# Designing a minibinder against a WYL domain-containing protein

One leucine gives this site its character. It sits on a strand of the target, and the starting binder reaches it from two sides, with its first strand and with its last two helices. Around it lie charged residues, small polar ones and a loop bearing a tryptophan.

The target is a WYL domain-containing protein from Geodermatophilaceae, and the binder is a 75-residue minibinder. All structures and outcomes here are computed, not measured: each effect comes from comparing how a structure prediction model scores the interfaces.

Target sequence: MPDMASDLRRIDPPRVVQVQLDDGRWVEGFQDAWVRQSDGSWRASVSYRLDHEWGRGTHLAALPPERVRLAAILDSVKEL

Starting binder: SIDFDFEIFEKPDTVFIRDKDGNKVEIDKEKLNELLVKKFGDIVLKASAKGVSLSELIAENPAEFAKFFEKIFKQ

In silico complex, binder last:
């Protein structure tokens, strides 16, 4: 029986990332893991928040790596 | 799951959850907290002791909470 633990690589602690939305915008979020697909590829397990007129929603999604990038490295990295 | 997509909205007394297929669940925050303590135990209690909100805990652990929410929608 396949084990989900073998198809999940945790990132502990979760890291701050940017996530690309379907409209091309990049928003800030968190990544807690890589999850392996049935075809052998990996997706990032991420969360991000979007504001709506009626409130803020939290999204949880497994996204391909090209839709996820590291945010600014917090303690030691300066943006140019 | 591998291709999960959940949207969670926190209201004053309830949490609204929508999955990738458009199925919707609305659950009392008190009931959701009971289910999460039952499922995750110490993680939820330790987060509460550190002042981490439930929304923050969910946002920091998308893979674990996605598995949990999938079970809610599967029955």
């Amino acid at each position: 029986m396949p084990d989900m633990a073998s198809d999940l690589r945790r990132i502990d602690p979760p890291r701050v990332v940017q996530v690309q939305l379907d409209d091309g915008r990049w928003v800030e979020g968190f990544q807690d893991a890589w999850v392996r697909q049935s075809d052998g590829s990996w997706r990032a397990s991420v969360s991000y928040r979007l504001d709506h007129e009626w409130g803020r929603g939290t999204h949880l999604a497994a996204l391909p790596p090209e839709r996820v990038r590291l945010a600014a490295i917090l303690d030691s990295v300066k943006e140019l | 799951s591998i291709d999960f997509d959940f949207e969670i909205f926190e209201k004053p007394d309830t949490v609204f959850i929508r999955d990738k297929d458009g199925n919707k669940v609305e659950i009392d925050k008190e009931k959701l907290n009971e289910l999460l303590v039952k499922k995750f135990g110490d993680i939820v209690l330790k987060a509460s002791a550190k002042g981490v909100s439930l929304s923050e805990l969910i946002a920091e652990n998308p893979a674990e909470f996605a598995k949990f929410f999938e079970k809610i929608f599967k029955q």

The leucine is target L60. Binder strand 1 runs beside it, with backbone hydrogen bonds from F4 to target A62, F6 to target L60 and I8 to target T58. Binder F4, F6, I8, I58, P62 and F69 all lay side chains against L60. At the edges, binder F9 covers target W54 and R56, and binder E64 forms a salt bridge with target R10. In each round, substitutions are made on the running best, which at first is the starting binder.

## 1. D5E and E64V

D5, on binder strand 1, lightly touches target H59, L60 and A61. E64, on helix 4, holds the salt bridge with target R10. If the binder takes on D5E and E64V, its engagement with the target will likely be preserved, and the running best stays as it is. E5 still grazes L60 and A61. V64 has no charge to offer R10, so the salt bridge goes, and binder E7 also loses its hydrogen bond to target H52. The contacts do not explain why these losses cost so little.

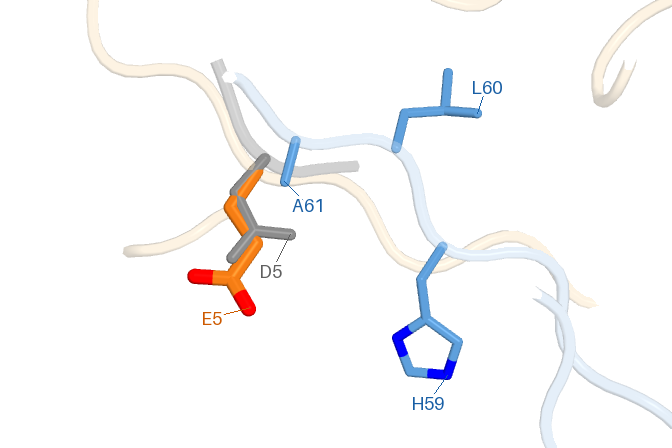
Close-up of D5E, with the old side chain in gray, the new one in orange and target residues H59, L60 and A61 in blue. Dashes in these pictures mark polar contacts in a single prediction; a bond that most other predictions lack is treated as absent in the text.

## 2. A63P and F65L

Both positions are on binder helix 4. The backbone of A63 hydrogen-bonds to target D32 and S45, while F65 makes slight contact with target L60. With A63P and F65L, the hold of the binder on the target is predicted to loosen greatly, so neither is kept. The model no longer settles on a placement it trusts, and no new contacts can be read. Proline lacks the backbone N–H of other residues and often disturbs helices, which may be part of the cause, but F65L is not tested apart from it.

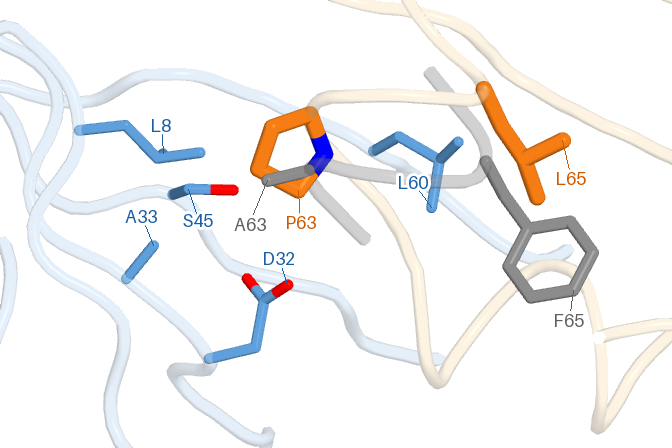
Close-up of A63P and F65L, with target residues L8, D32, A33, S45 and L60.

## 3. F9N and P62N

F9, on strand 1, covers target W54 and R56. P62, on helix 4, rests against target D32, V46, S47 and L60. The F9N, P62N variant is set against the running best, and its predicted binding to the target is found to be far inferior; the running best stands. Its pose is too uncertain to give new contacts. Asparagine is polar, so both sites probably lose greasy surface, though the pair cannot show which loss matters more.

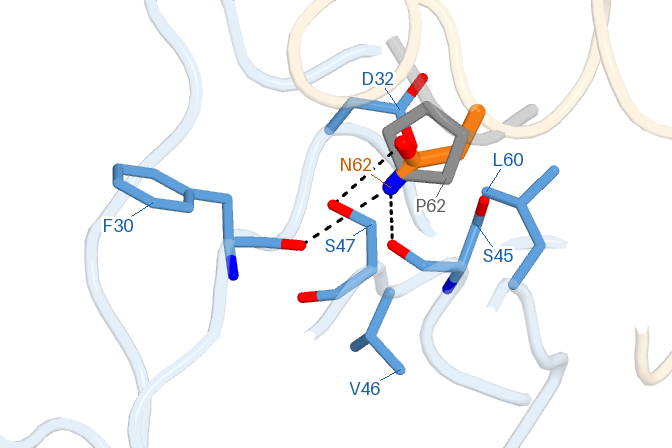
Close-up of P62N, with target residues F30, D32, S45, V46, S47 and L60.

## 4. I2M and F69K

I2, in the loop before strand 1, hydrogen-bonds through its backbone to target Q37. F69, on helix 4, lies against target L60. If the binder takes on I2M and F69K, its engagement with the target will likely be severely impaired, and both are dropped. No dependable interface is predicted. The likelier culprit is F69K, which swaps an aromatic ring beside a leucine for a charged chain, but the two are never separated.

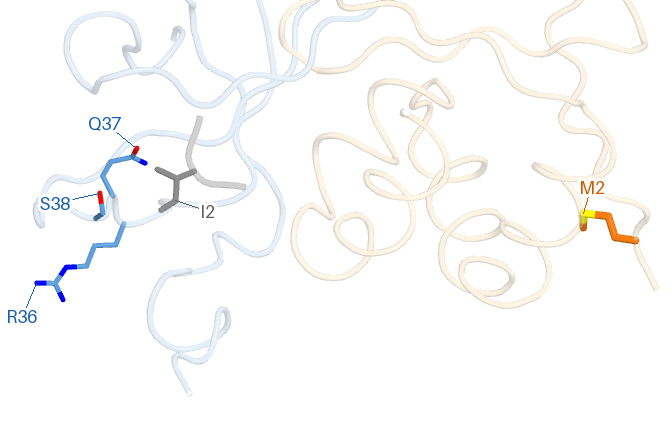
Close-up of I2M, laid onto the earlier design's pose, with target residues R36, Q37 and S38.

## 5. A63E and K67R

A63 returns, with its backbone hydrogen bonds to target D32 and S45. K67, further along helix 4, makes only passing contact with target M4. With A63E and K67R, the hold of the binder on the target is expected to loosen greatly, and the running best is unchanged. The prediction gives no interface firm enough to describe. K67R keeps its positive charge, whereas A63E brings a negative charge near the target's own D32, so repulsion there is a plausible reason.

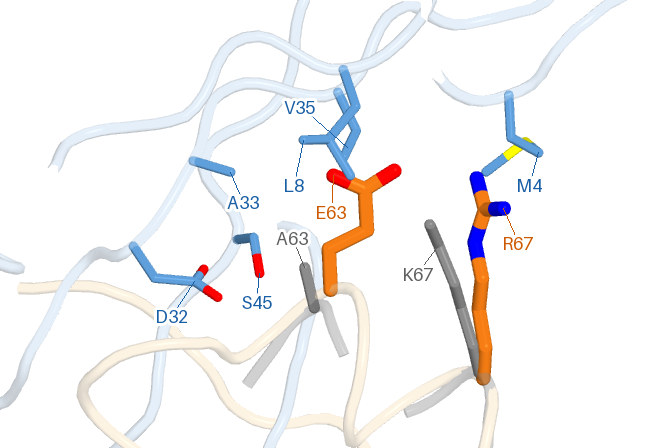
Close-up of A63E and K67R, laid onto the earlier design's pose, with target residues M4, L8, D32, A33, V35 and S45.

## 6. E7I and I8T

These are neighbors on strand 1. E7 hydrogen-bonds to target H52 and lies against target H59. I8 pairs with target T58 through its backbone and places its side chain on target L60. The E7I, I8T variant is set against the running best, and its modelled binding to the target is found to be far inferior, so it is not carried forward. The binder's placement becomes unreliable. Threonine is smaller and more polar than isoleucine, which may weaken the contact with L60; what E7I contributes stays open.

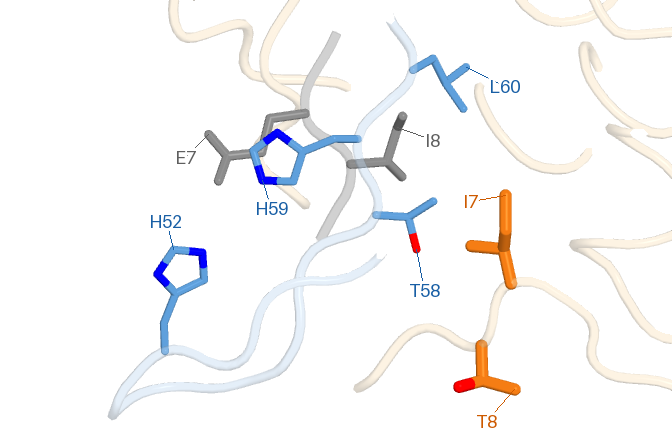
Close-up of E7I and I8T, laid onto the earlier design's pose, with target residues H52, T58, H59 and L60.

## 7. I8N

Here I8 changes alone, with the same backbone bond to target T58 and the same side-chain contact with target L60 at stake. If the binder takes on I8N, its engagement with the target will likely be severely impaired, and the isoleucine stays. The model finds no pose worth reading. With a single substitution the effect belongs to this position, and the probable reason is a polar side chain set against a leucine.

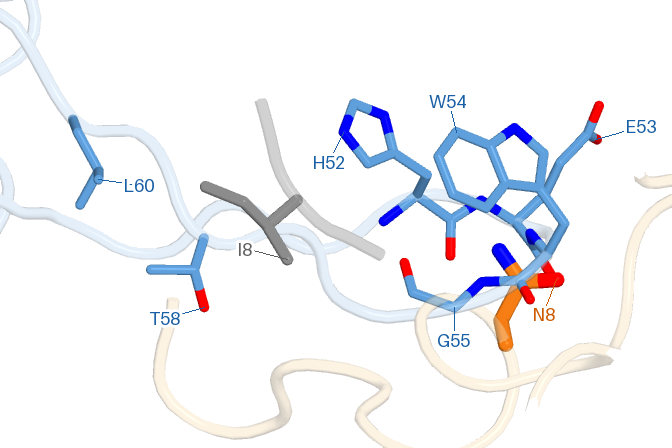
Close-up of I8N, laid onto the earlier design's pose, with target residues H52, E53, W54, G55, T58 and L60.

## 8. A63F and E64D

A63 still offers its backbone to target D32 and S45, and E64 still pairs with target R10. With A63F and E64D, the hold of the binder on the target is predicted to tighten, and both are carried forward. F63 keeps the backbone bonds and adds side-chain contact with target L8, V35 and S45. D64 keeps the salt bridge with R10, though it also sits near the like charge of target D32. Binder E60 now touches target F30. The added greasy contact from F63 is the likeliest source of the gain, but the two changes arrive together.

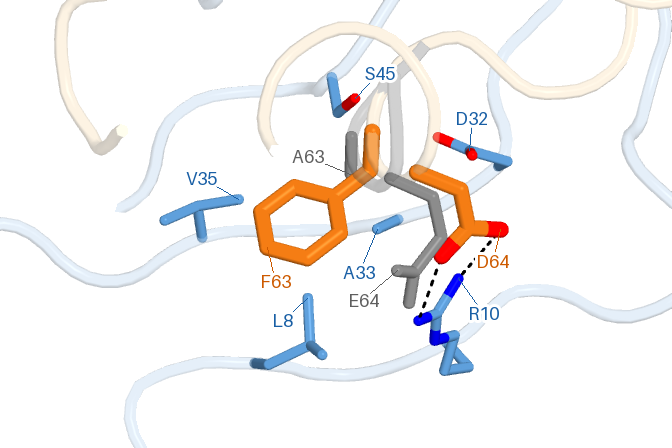
Close-up of A63F and E64D, with target residues L8, R10, D32, A33, V35 and S45.

## 9. F6Q and P62A

F6, on strand 1, shares a backbone hydrogen bond with target L60. P62 touches target D32, V46, S47 and L60. The F6Q, P62A variant is set against the running best, and its predicted binding to the target is found to be far inferior, so the running best remains. No trustworthy contacts come back. Glutamine is polar and alanine is small, so greasy surface is probably lost at both places, in shares that cannot be told apart.

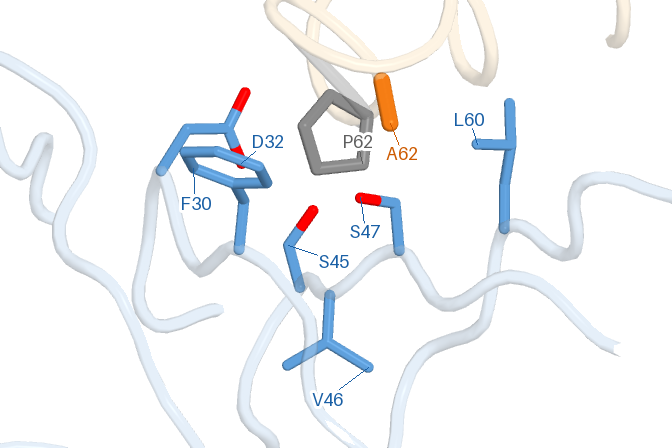
Close-up of P62A, laid onto the earlier design's pose, with target residues F30, D32, S45, V46, S47 and L60.

## 10. I58V and A66K

I58, on helix 3, lies against target L60, and A66, on helix 4, just reaches it. If the binder takes on I58V and A66K, its engagement with the target will likely be preserved, and the running best is retained. V58 still covers L60, as expected of a slightly smaller greasy side chain, and K66 lightly meets L60 and A62. Elsewhere the contacts shift: binder F4 gives up target S45 and L60 for H59, and binder S1 gains a backbone bond to target D22.

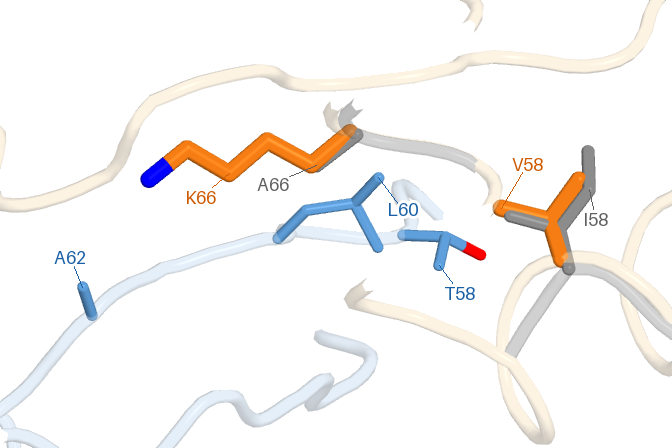
Close-up of I58V and A66K, with target residues T58, L60 and A62.

## 11. E7V

E7, on strand 1, again has its hydrogen bond to target H52 and its contact with target H59. With E7V, the hold of the binder on the target is predicted to tighten, and V7 joins the running best. V7 gives up the bond to H52 but touches target W54 and H59. A greasy side chain probably suits these two rings better than a charged one. The gain comes despite small losses: binder F9 leaves target R56, and binder E60 leaves target F30.

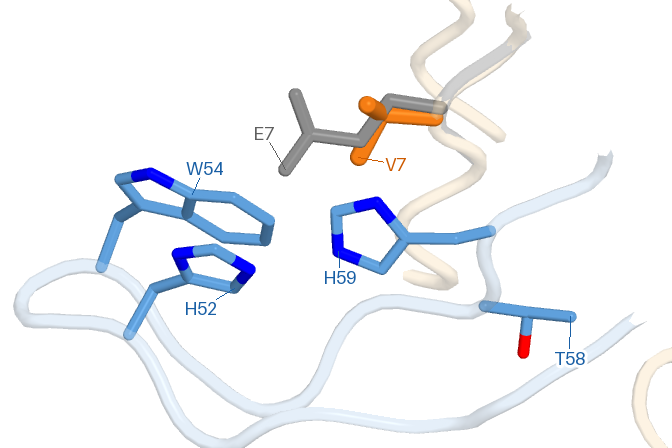
Close-up of E7V, with target residues H52, W54, T58 and H59.

## 12. I2G and T14K

I2 now touches target V35 as well as bonding through its backbone to target Q37. T14, on strand 2, has no steady contact with the target. The I2G, T14K variant is set against the running best, and its computed binding to the target is found to be superior; both are carried forward. G2 keeps the bond to Q37 without a side chain, and K14 still touches nothing steadily. Binder F9 gains target H52 and R56, while V7 exchanges W54 for G57. The contacts do not reveal which substitution helps.

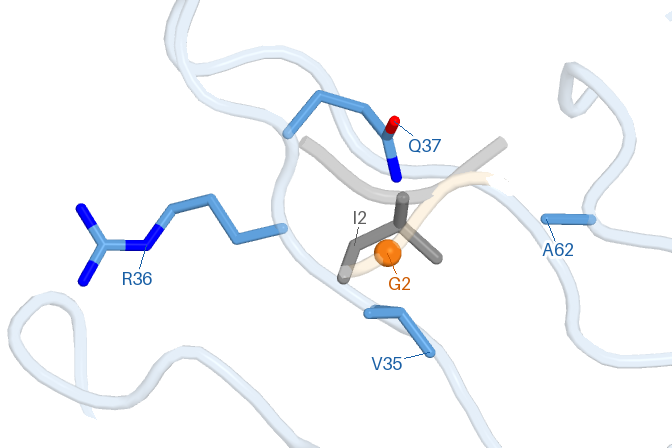
Close-up of I2G, with target residues V35, R36, Q37 and A62.

## 13. I58V and A59V

Both residues are on helix 3. I58 covers target L60, and the backbone of A59 hydrogen-bonds to target S47. If the binder takes on I58V and A59V, its engagement with the target will likely be severely impaired, and neither is kept. The interface can no longer be placed with confidence. I58V was tolerated beside A66K, so suspicion falls on A59V, whose bulkier side chain may crowd the contact with S47. That remains an inference.

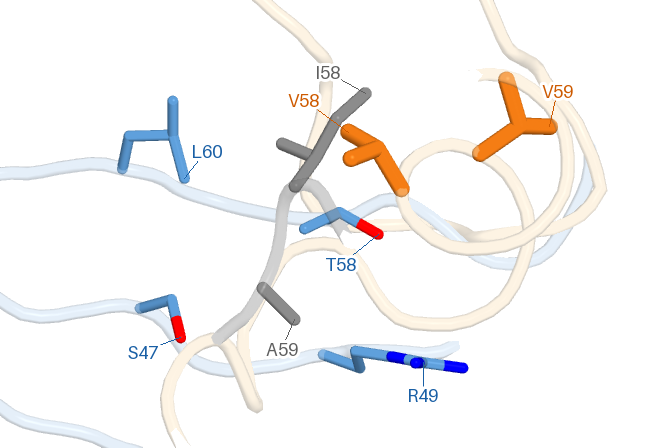
Close-up of A59V and I58V, laid onto the earlier design's pose, with target residues S47, R49, T58 and L60.

## 14. F4V

F4, on strand 1, spreads over target S45, L60, A61 and A62 and pairs with A62 through its backbone. With F4V, the hold of the binder on the target is predicted to loosen greatly, so the phenylalanine stays. The variant has no reliable pose. Valine is greasy too, but much smaller, and probably cannot cover the same surface. No other change shares the blame.

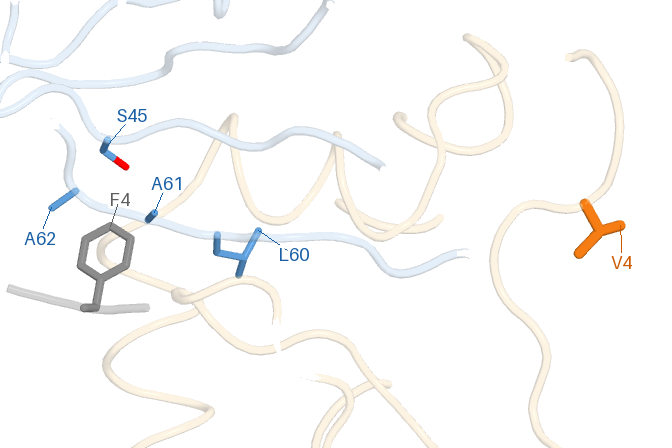
Close-up of F4V, laid onto the earlier design's pose, with target residues S45, L60, A61 and A62.

## 15. G2S

G2, in the opening loop, bonds through its backbone to target Q37. The G2S variant is set against the running best, and its predicted binding to the target is found to be indistinguishable, so glycine is kept. S2 loses the bond to Q37 and touches target V35 instead. One modest contact seems to stand in for another.

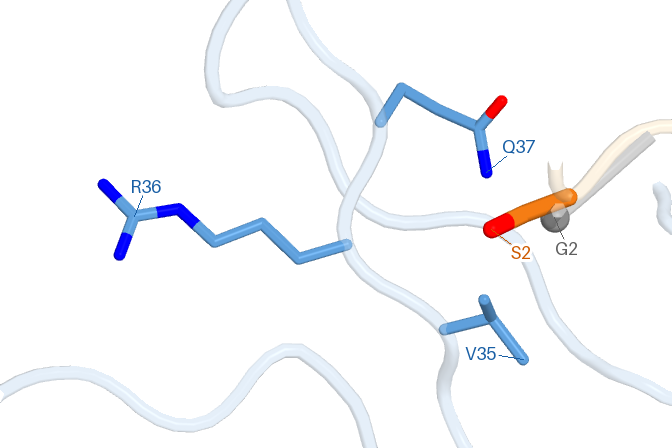
Close-up of G2S, with target residues V35, R36 and Q37.

## 16. F9L

F9, on strand 1, now meets target H52, G55, R56 and G57. If the binder takes on F9L, its engagement with the target will likely be preserved, and the running best does not change. L9 touches target W54 and G55, a smaller set. V7 moves from G57 back to W54, and binder K11 loses its side-chain hydrogen bond to the backbone of W54. Leucine is still greasy, which may be why the loop tolerates it.

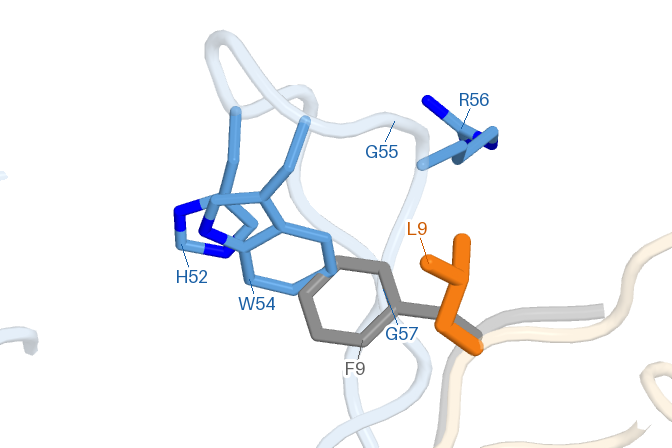
Close-up of F9L, with target residues H52, W54, G55, R56 and G57.

## 17. F6L and E60W

F6 keeps its backbone bond to target L60, and E60, on helix 3, lies against target F30. With F6L and E60W, the hold of the binder on the target is predicted to loosen greatly, and both are discarded. The model offers no firm placement. Both new side chains are greasy, so polarity is no explanation, and the known contacts do not say which change does the harm.

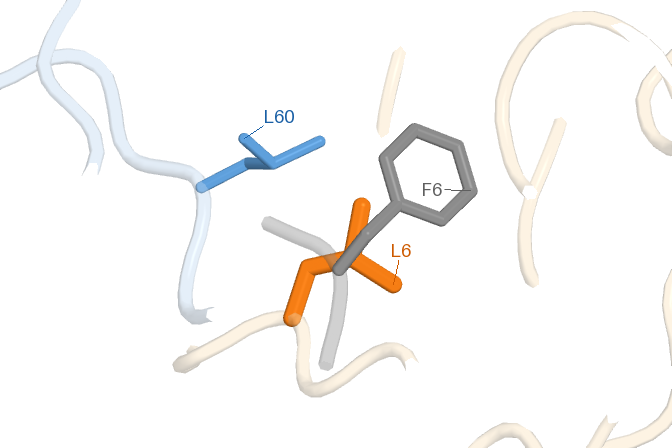
Close-up of F6L, with target residue L60.

## The best design

The overall best is the round 12 binder, which carries I2G, E7V, T14K, A63F and E64D. It is predicted to be far better than the start.

Final binder: SGDFDFVIFEKPDKVFIRDKDGNKVEIDKEKLNELLVKKFGDIVLKASAKGVSLSELIAENPFDFAKFFEKIFKQ

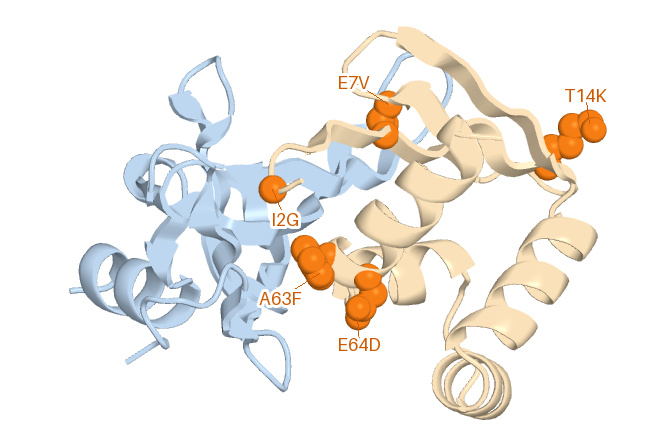
The whole final complex, with the target in pale blue, the binder in pale orange and the side chains that differ from the start as orange spheres.

## What this target wants from a binder

The predictions favor a greasy strand laid beside target L60. Binder positions 4 and 8 carry it most clearly: F4 needs its large ring, since valine alone fails badly, and I8 needs to stay greasy, since asparagine alone does the same. F6 probably belongs with them, but both of its replacements came with a partner.

Toward the target's H52–H59 stretch, a small greasy residue at position 7 is favored over glutamate. Position 9 accepts phenylalanine or leucine; asparagine appears only in a failed pair.

On the helices, position 63 is predicted to favor a large aromatic that reaches target L8 and V35, and proline or glutamate there is best avoided, though each was tried with a partner. P62 and F69 are safest left alone, as is A59, with the same reservation. Position 58 tolerates valine in one pairing. An acid at position 64 can pair with target R10, but losing that salt bridge shows little predicted cost.

In the opening loop, glycine and serine at position 2 are predicted to perform alike, so the bond to target Q37 looks helpful, not essential. The broad advice is to protect the greasy core around L60 first, and to change one core position at a time so that each effect can be read.